Engineer: The target is a DUF2384 domain-containing protein from Marinobacter, possibly a single domain of it: MSNEKPEHSDPGAIQGHIALKGFFGICSEWDCSEEEIRLLLGGVSKRTLDDYLKLPHLMLSPEMLERISYILGIYKSLRAMYPNDERASRRMRLSTSEPPFSGLSAIEFMTSGSIQHLKQTRRYFESKKVSA

The starting binder is a nanobody of 119 residues: QVQLVESGGGLVQAGGTLKLSCAASGSIRRILDMAWYRQAPGKQRELVASIAFTGLTSYADSVKGRFTISKDNAENTLYLRMNSLKPEDTAVYYCKAEKFSLLTFTDYWGQGTQVTVSS

Where does it sit on the target?

Analyst: On a mostly helical surface. CDR1 reaches the target's acidic Glu29, Asp85 and Glu86. CDR2 covers target residues including Phe24, Ile37, Leu53 and Lys54, while CDR3 lies across the target's Lys21, Gly25, Ile26, Tyr75 and Arg79. Numbering runs sequentially along each chain, without an antibody scheme. The structures and binding effects are all computed rather than measured, so they may be mistaken.

Engineer: Would Glu98Val in the binder's CDR3 count as an affinity-maturing replacement?

Analyst: No, predicted affinity stays flat. Glu98 forms a salt bridge with target Lys21, whereas valine has no lasting contact with the target. The bridge seems to add little, perhaps because pairing two charges also costs them some of their hydration. The starting sequence remains the working design.

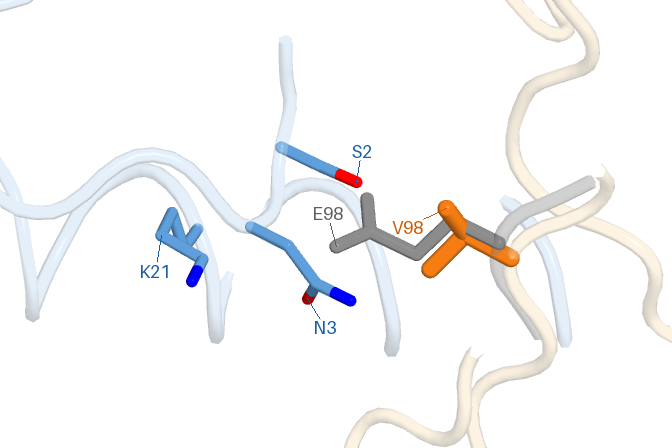
Glu98Val beside target Ser2, Asn3 and Lys21, with the old side chain gray, the new one orange and target residues blue. Dashes in these pictures mark polar contacts in a single prediction; the discussion ignores those that don't recur across predictions.

Engineer: Is the Ala52Tyr design, altered in CDR2, worth pursuing for binding?

Analyst: Yes, it is predicted to bind better. Alanine has no stable contact here, but tyrosine rests against target Leu53 and Lys54. Its ring probably fills space that a methyl group cannot, which appears to outweigh binder Arg30 losing its packing against target Asp85. Tyr52 joins the working design.

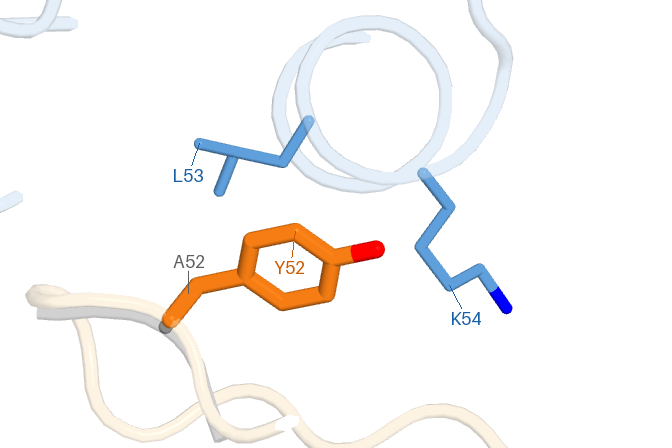
Ala52Tyr with target Leu53 and Lys54.

Engineer: At the same position, is Tyr52Val a favourable change?

Analyst: No, it is modelled as strongly unfavourable. Where tyrosine lies against target Leu53 and Lys54, valine only grazes Leu53. Binder Arg29 also trades its salt bridge with target Glu86 for one with target Asp31. Since both alanine and valine fall short of tyrosine, reach seems to matter more than simple hydrophobicity. Tyr52 stays.

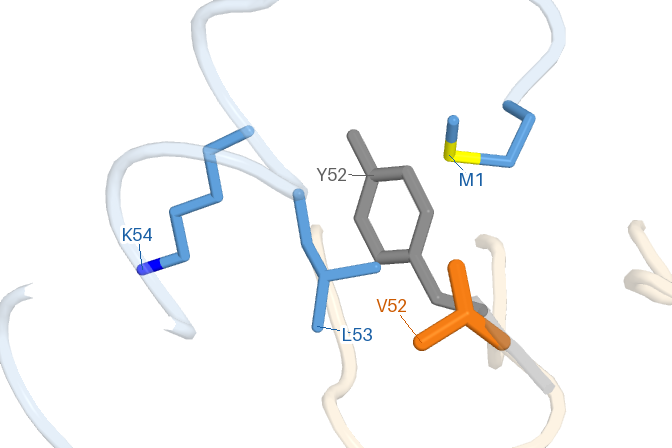
Tyr52Val with target Met1, Leu53 and Lys54.

Engineer: Does Arg29Tyr, in CDR1, make a worse binder than the working design?

Analyst: Yes, it is expected to bind worse. In the working design, binder Arg29 lies against target Glu86 and forms a salt bridge with it. Tyrosine loses both interactions and merely brushes target Glu29. A neutral ring is probably a poor substitute for a positive charge beside this acidic patch, and arginine is kept.

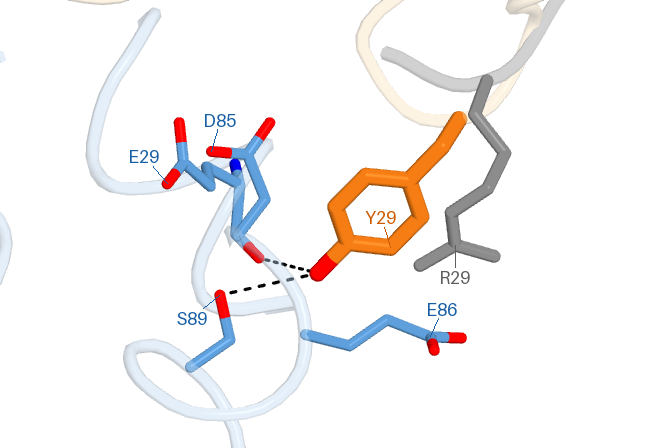
Arg29Tyr with target Glu29, Asp85, Glu86 and Ser89.

Engineer: Good or bad for binding: Asp33Glu, also in CDR1?

Analyst: Neither, by the prediction. The replacement keeps the charge and adds a methylene group, and neither side chain engages the target consistently. Neighbouring binder Leu32 gains contact with target Phe24, without an evident benefit. The working design keeps Asp33.

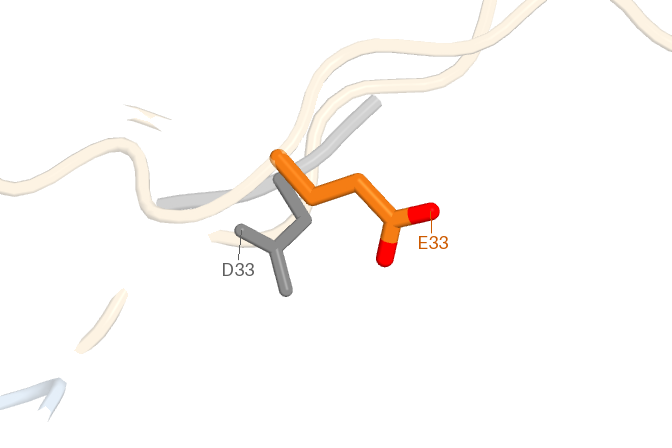
Asp33Glu, with no target residue near enough to be drawn.

Engineer: Would Ser58Tyr in CDR2 mature the affinity?

Analyst: No, it erodes the predicted affinity. Serine only skims target Lys54, and tyrosine does no more despite its size. Elsewhere, binder Leu32 gains contact with target Phe24, but the binder's Arg29, Tyr52 and Phe105 respectively lose the salt bridge to target Glu86 and the packing against target Lys54 and Gly22. The added bulk may disturb the surrounding fit. This replacement is dropped.

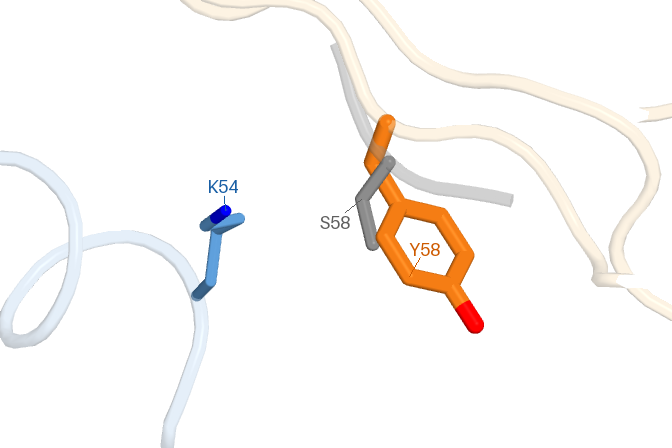
Ser58Tyr with target Lys54.

Engineer: Is the double CDR2 replacement Phe53Ile/Leu56Ile worth pursuing?

Analyst: No, it is predicted to bind far worse. Binder Phe53 nestles against target Phe24, Cys27, Ser28 and Ile37, and binder Leu56 against target Asp50, Leu53 and Lys54. With the two isoleucines, the nanobody cannot be placed reliably, so there are no new contacts to interpret. Both positions stay hydrophobic, which suggests that shape matters, but the loss cannot be assigned to either one alone. Neither is kept.

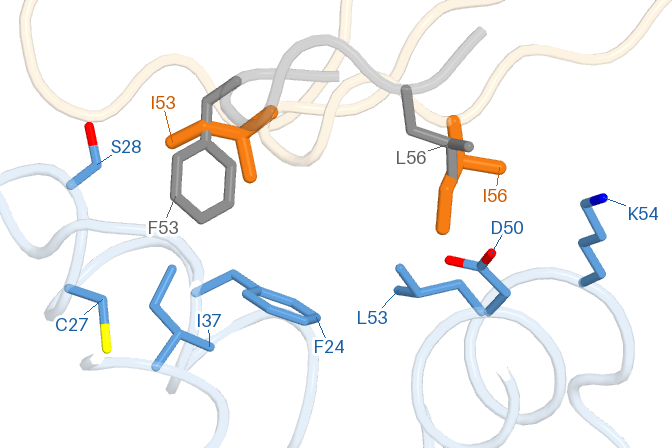
Phe53Ile/Leu56Ile with target Phe24, Cys27, Ser28, Ile37, Asp50, Leu53 and Lys54.

Engineer: Could you say whether Phe105Pro in CDR3 favours binding?

Analyst: It is computed to be unfavourable. Phe105 covers target Lys21 and Gly22, while proline holds no contact. Binder Phe100 picks up those two residues but leaves target Glu29, and binder Arg29 loses its hold on target Glu86. Proline removes the aromatic surface and restricts the backbone, and either effect could be responsible. Phe105 stays.

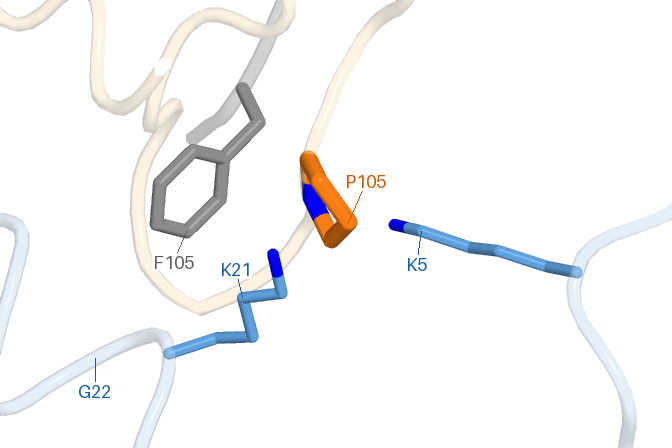
Phe105Pro with target Lys5, Lys21 and Gly22.

Engineer: With Phe53Ser alone, is the binder worse than the working design?

Analyst: Yes, far worse in the prediction. A small polar side chain replaces the ring that lies against target Phe24, Cys27, Ser28 and Ile37, and again no dependable binding arrangement emerges. This time the change is isolated, which supports the inference that Phe53 anchors the binder on that largely nonpolar patch. Phenylalanine is retained.

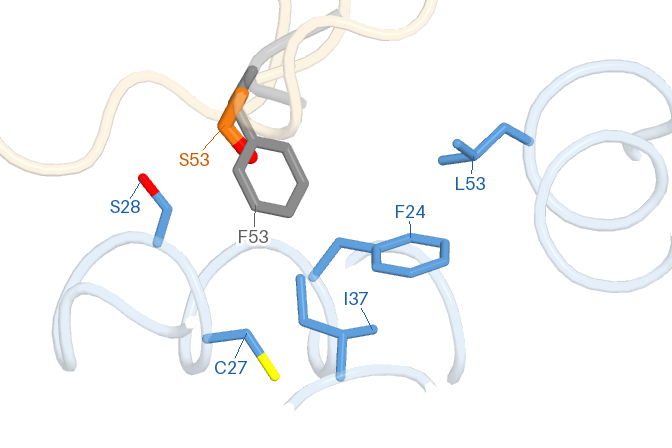
Phe53Ser with target Phe24, Cys27, Ser28, Ile37 and Leu53.

Engineer: Good or bad for binding: Ser58Asn/Ser101Arg, in CDR2 and CDR3?

Analyst: Good, as modelled. Asn58 settles against target Lys54, which serine hardly reaches. At binder position 101, a glancing contact with target Tyr75 gives way to an arginine near target Arg79, a pairing that would ordinarily repel. Binder Phe100 also loses contact with target Glu29. The contacts explain the gain only partly, and neither replacement can take the credit alone. Both enter the working design.

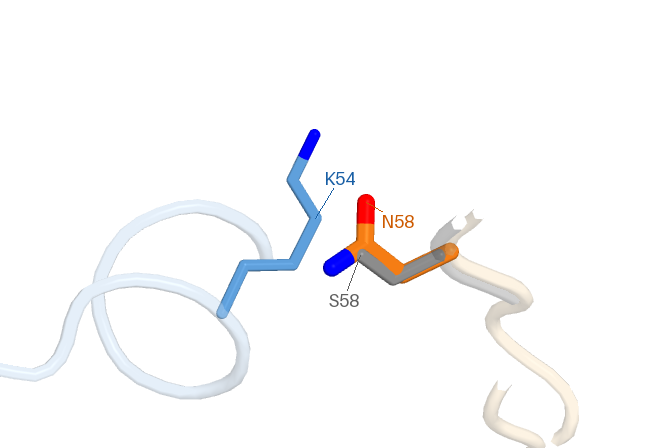
Ser58Asn with target Lys54.

Engineer: Would Asn58Asp then be an affinity-maturing change?

Analyst: No, computed affinity falls. Aspartate is about the size of asparagine, and its negative charge might seem suited to target Lys54. Yet it simply lies against the lysine as asparagine does, with no salt bridge. The contacts do not account for the loss, though partly burying an unpaired charge could be costly. Asn58 stays.

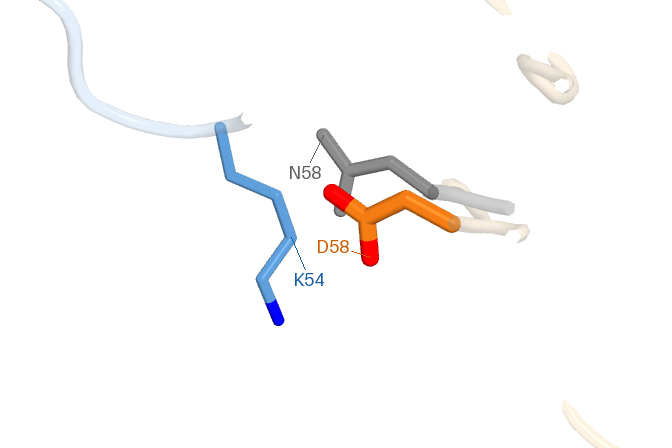
Asn58Asp with target Lys54.

Engineer: Is Arg30Gly in CDR1 worth taking further?

Analyst: Yes, it is expected to bind better. Arg30 lies against target Glu29 and hydrogen-bonds to its backbone, while glycine only brushes target Ser28 and Glu29. However, binder Arg29 takes over both interactions and adds a hydrogen bond to target Ser89. Glycine may give its neighbour the room or backbone freedom to fit more closely. The gain comes despite binder Tyr52 and Asn58 losing their packing against target Lys54, and binder Leu103 losing target Ile26. Gly30 is carried forward.

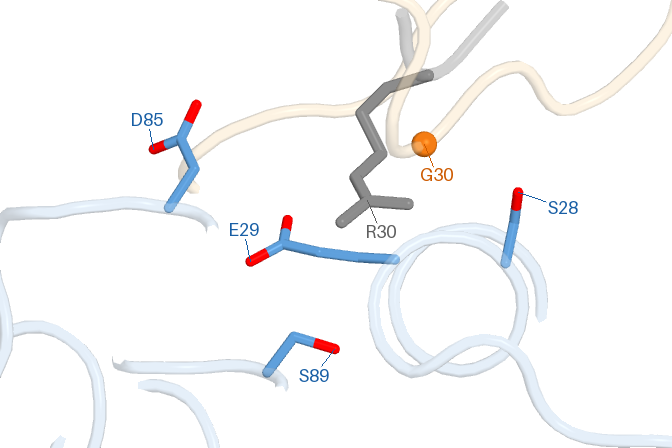
Arg30Gly with target Ser28, Glu29, Asp85 and Ser89.

Engineer: Is Ile31Phe, next along that loop, favourable for binding?

Analyst: No, the prediction is strongly unfavourable. Binder Ile31 makes a backbone hydrogen bond to target Ser28, whereas phenylalanine has no persistent contact. Binder Arg29 also loses its hydrogen bond to target Glu29 and its packing against target Glu29 and Asp85. A side chain can govern where its own backbone lies, so the larger ring may reshape the loop. Ile31 is kept.

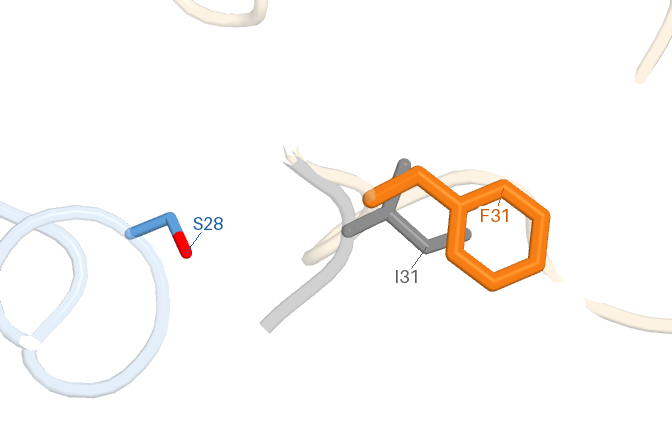
Ile31Phe with target Ser28.

Engineer: Does Thr57Arg/Arg101Trp leave the binder worse than the working design?

Analyst: Yes, modelled binding is weaker. In CDR2, Thr57 lightly touches target Lys54, and arginine finds no steady partner. In CDR3 of the working design, Arg101 is still near target Arg79, but now also rests against target Asp85 and forms a salt bridge with it. Tryptophan exchanges these for contact with target Glu29 and Asn84, and binder Arg29 loses its packing against Asp85 too. The missing bridge is a plausible cause, but the two replacements are not separated. Both are dropped.

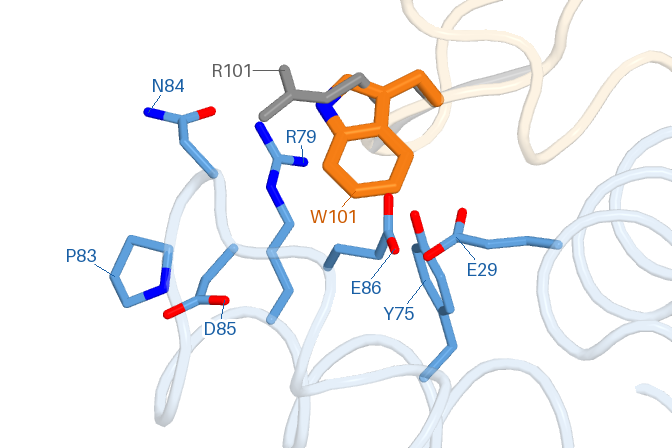
Arg101Trp with target residues including Glu29, Arg79, Asn84 and Asp85.

Engineer: Good or bad for binding: Phe100Ile in CDR3?

Analyst: Bad, with a large predicted loss. Phe100 lies over target Gly25, Ile26 and Tyr75, while isoleucine makes only glancing contact with target Lys21, Gly22, Gly25 and Glu29. Glycine leaves a helix surface open, and a flat ring probably covers it better than a branched chain. The binder's Arg29, Arg101 and Leu103 also lose interactions with target Glu86, Asp85 and Tyr75, respectively. Phe100 stays.

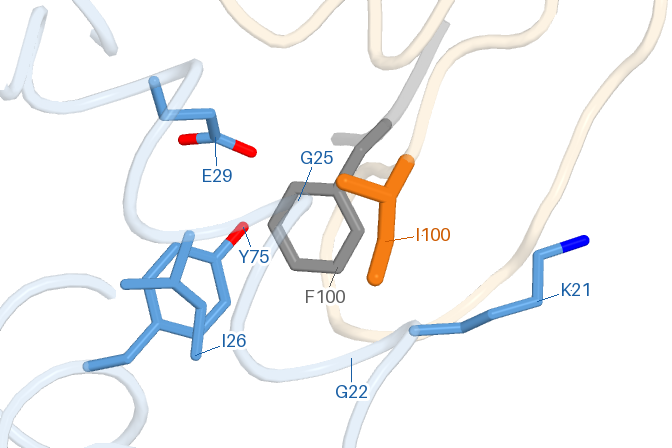
Phe100Ile with target Lys21, Gly22, Gly25, Ile26, Glu29 and Tyr75.

Engineer: Would Arg29Tyr mature affinity now that Gly30 is beside it?

Analyst: No, it sharply erodes the predicted affinity. Tyrosine preserves the hydrogen bonds to target Ser89 and the backbone of target Glu29, along with packing against target Glu29 and Asp85. It lacks arginine's salt bridges to target Asp31 and Glu86, and its packing against Glu86 and Ser89. The penalty is larger than before, plausibly because Arg29 now does more at the interface. Arginine remains.

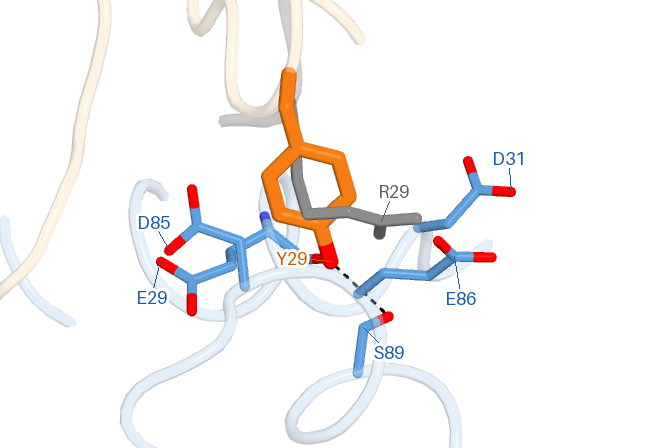
Arg29Tyr with target Glu29, Asp31, Asp85, Glu86 and Ser89.

Engineer: Is the Arg29Leu design worth pursuing?

Analyst: No, it is computed to bind far worse. Leucine still touches target Glu29 and Asp85, but the salt bridges and hydrogen bonds disappear, and the nanobody shifts on the target. Together with the tyrosine designs, this suggests that packing alone cannot replace arginine's charged tip. The working design is unchanged.

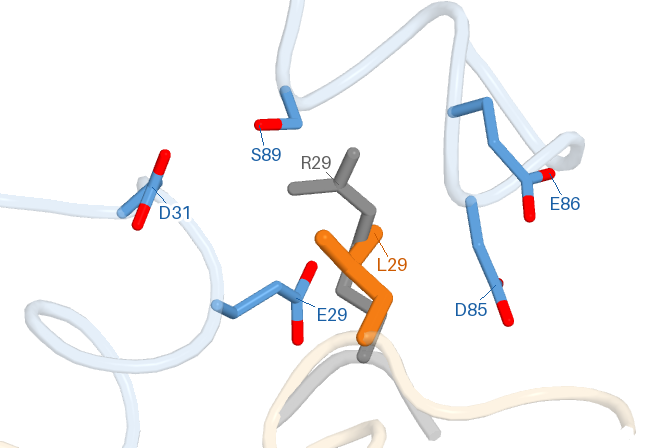
Arg29Leu with target Glu29, Asp31, Asp85, Glu86 and Ser89.

Engineer: Is Thr54Ser in CDR2 a favourable replacement?

Analyst: No, it is predicted to be unfavourable. Binder Thr54 sits against target Leu53, which serine scarcely reaches. Serine keeps the hydroxyl but lacks the methyl group, so that small nonpolar surface probably supplies useful contact with the leucine. Thr54 stays.

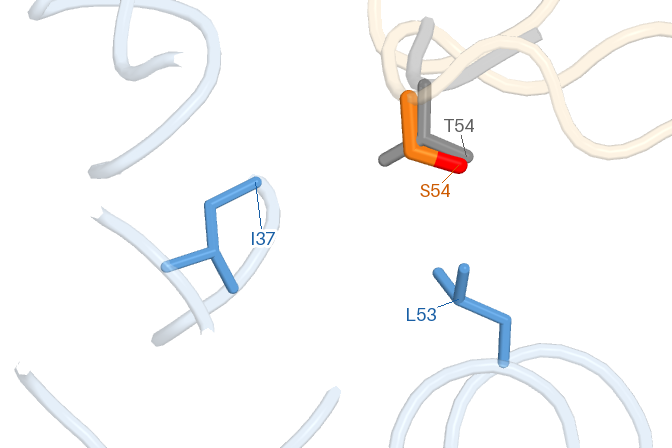
Thr54Ser with target Ile37 and Leu53.

Engineer: Which design comes out best overall?

Analyst: The one carrying Arg30Gly/Ala52Tyr/Ser58Asn/Ser101Arg. It is predicted to bind far better than the starting nanobody, and its interface is modelled with confidence.

Its sequence is: QVQLVESGGGLVQAGGTLKLSCAASGSIRGILDMAWYRQAPGKQRELVASIYFTGLTNYADSVKGRFTISKDNAENTLYLRMNSLKPEDTAVYYCKAEKFRLLTFTDYWGQGTQVTVSS

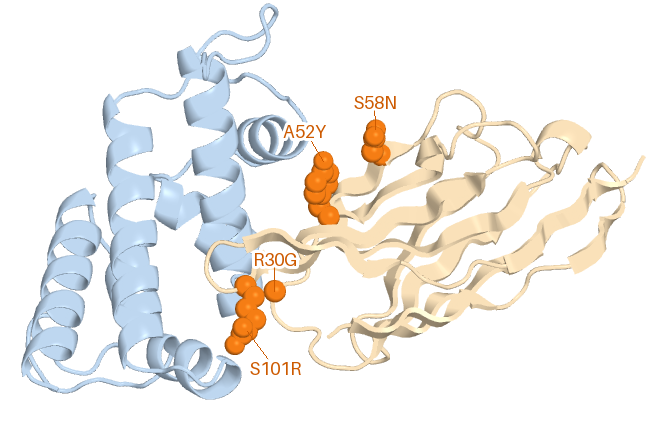
The whole final complex, with the target pale blue, the binder pale orange and the side chains that differ from the start as orange spheres.

Engineer: What does this target want from a binder?

Analyst: The predictions favour aromatic rings at three binder positions: Phe53 on the patch around target Phe24 and Ile37, Phe100 over target Gly25, Ile26 and Tyr75, and Tyr52 against target Leu53, where it also hydrogen-bonds to the backbone. Binder Thr54 and Phe105 support these by packing against target Leu53 and Lys21.

In CDR1, they favour Arg29 reaching the target's acidic Asp31 and Glu86, followed by glycine at binder position 30 and isoleucine at 31, whose backbone bonds to target Ser28. Binder Asn58 and Arg101 are favoured as a pair, with their separate contributions unresolved. Binder positions 33 and 98 each tolerate the one replacement tried.

On the binder, the predictions argue against swapping the contacting rings for smaller side chains, putting a neutral residue at 29, enlarging 31 to phenylalanine, trimming Thr54 to serine, or placing tyrosine or aspartate at 58.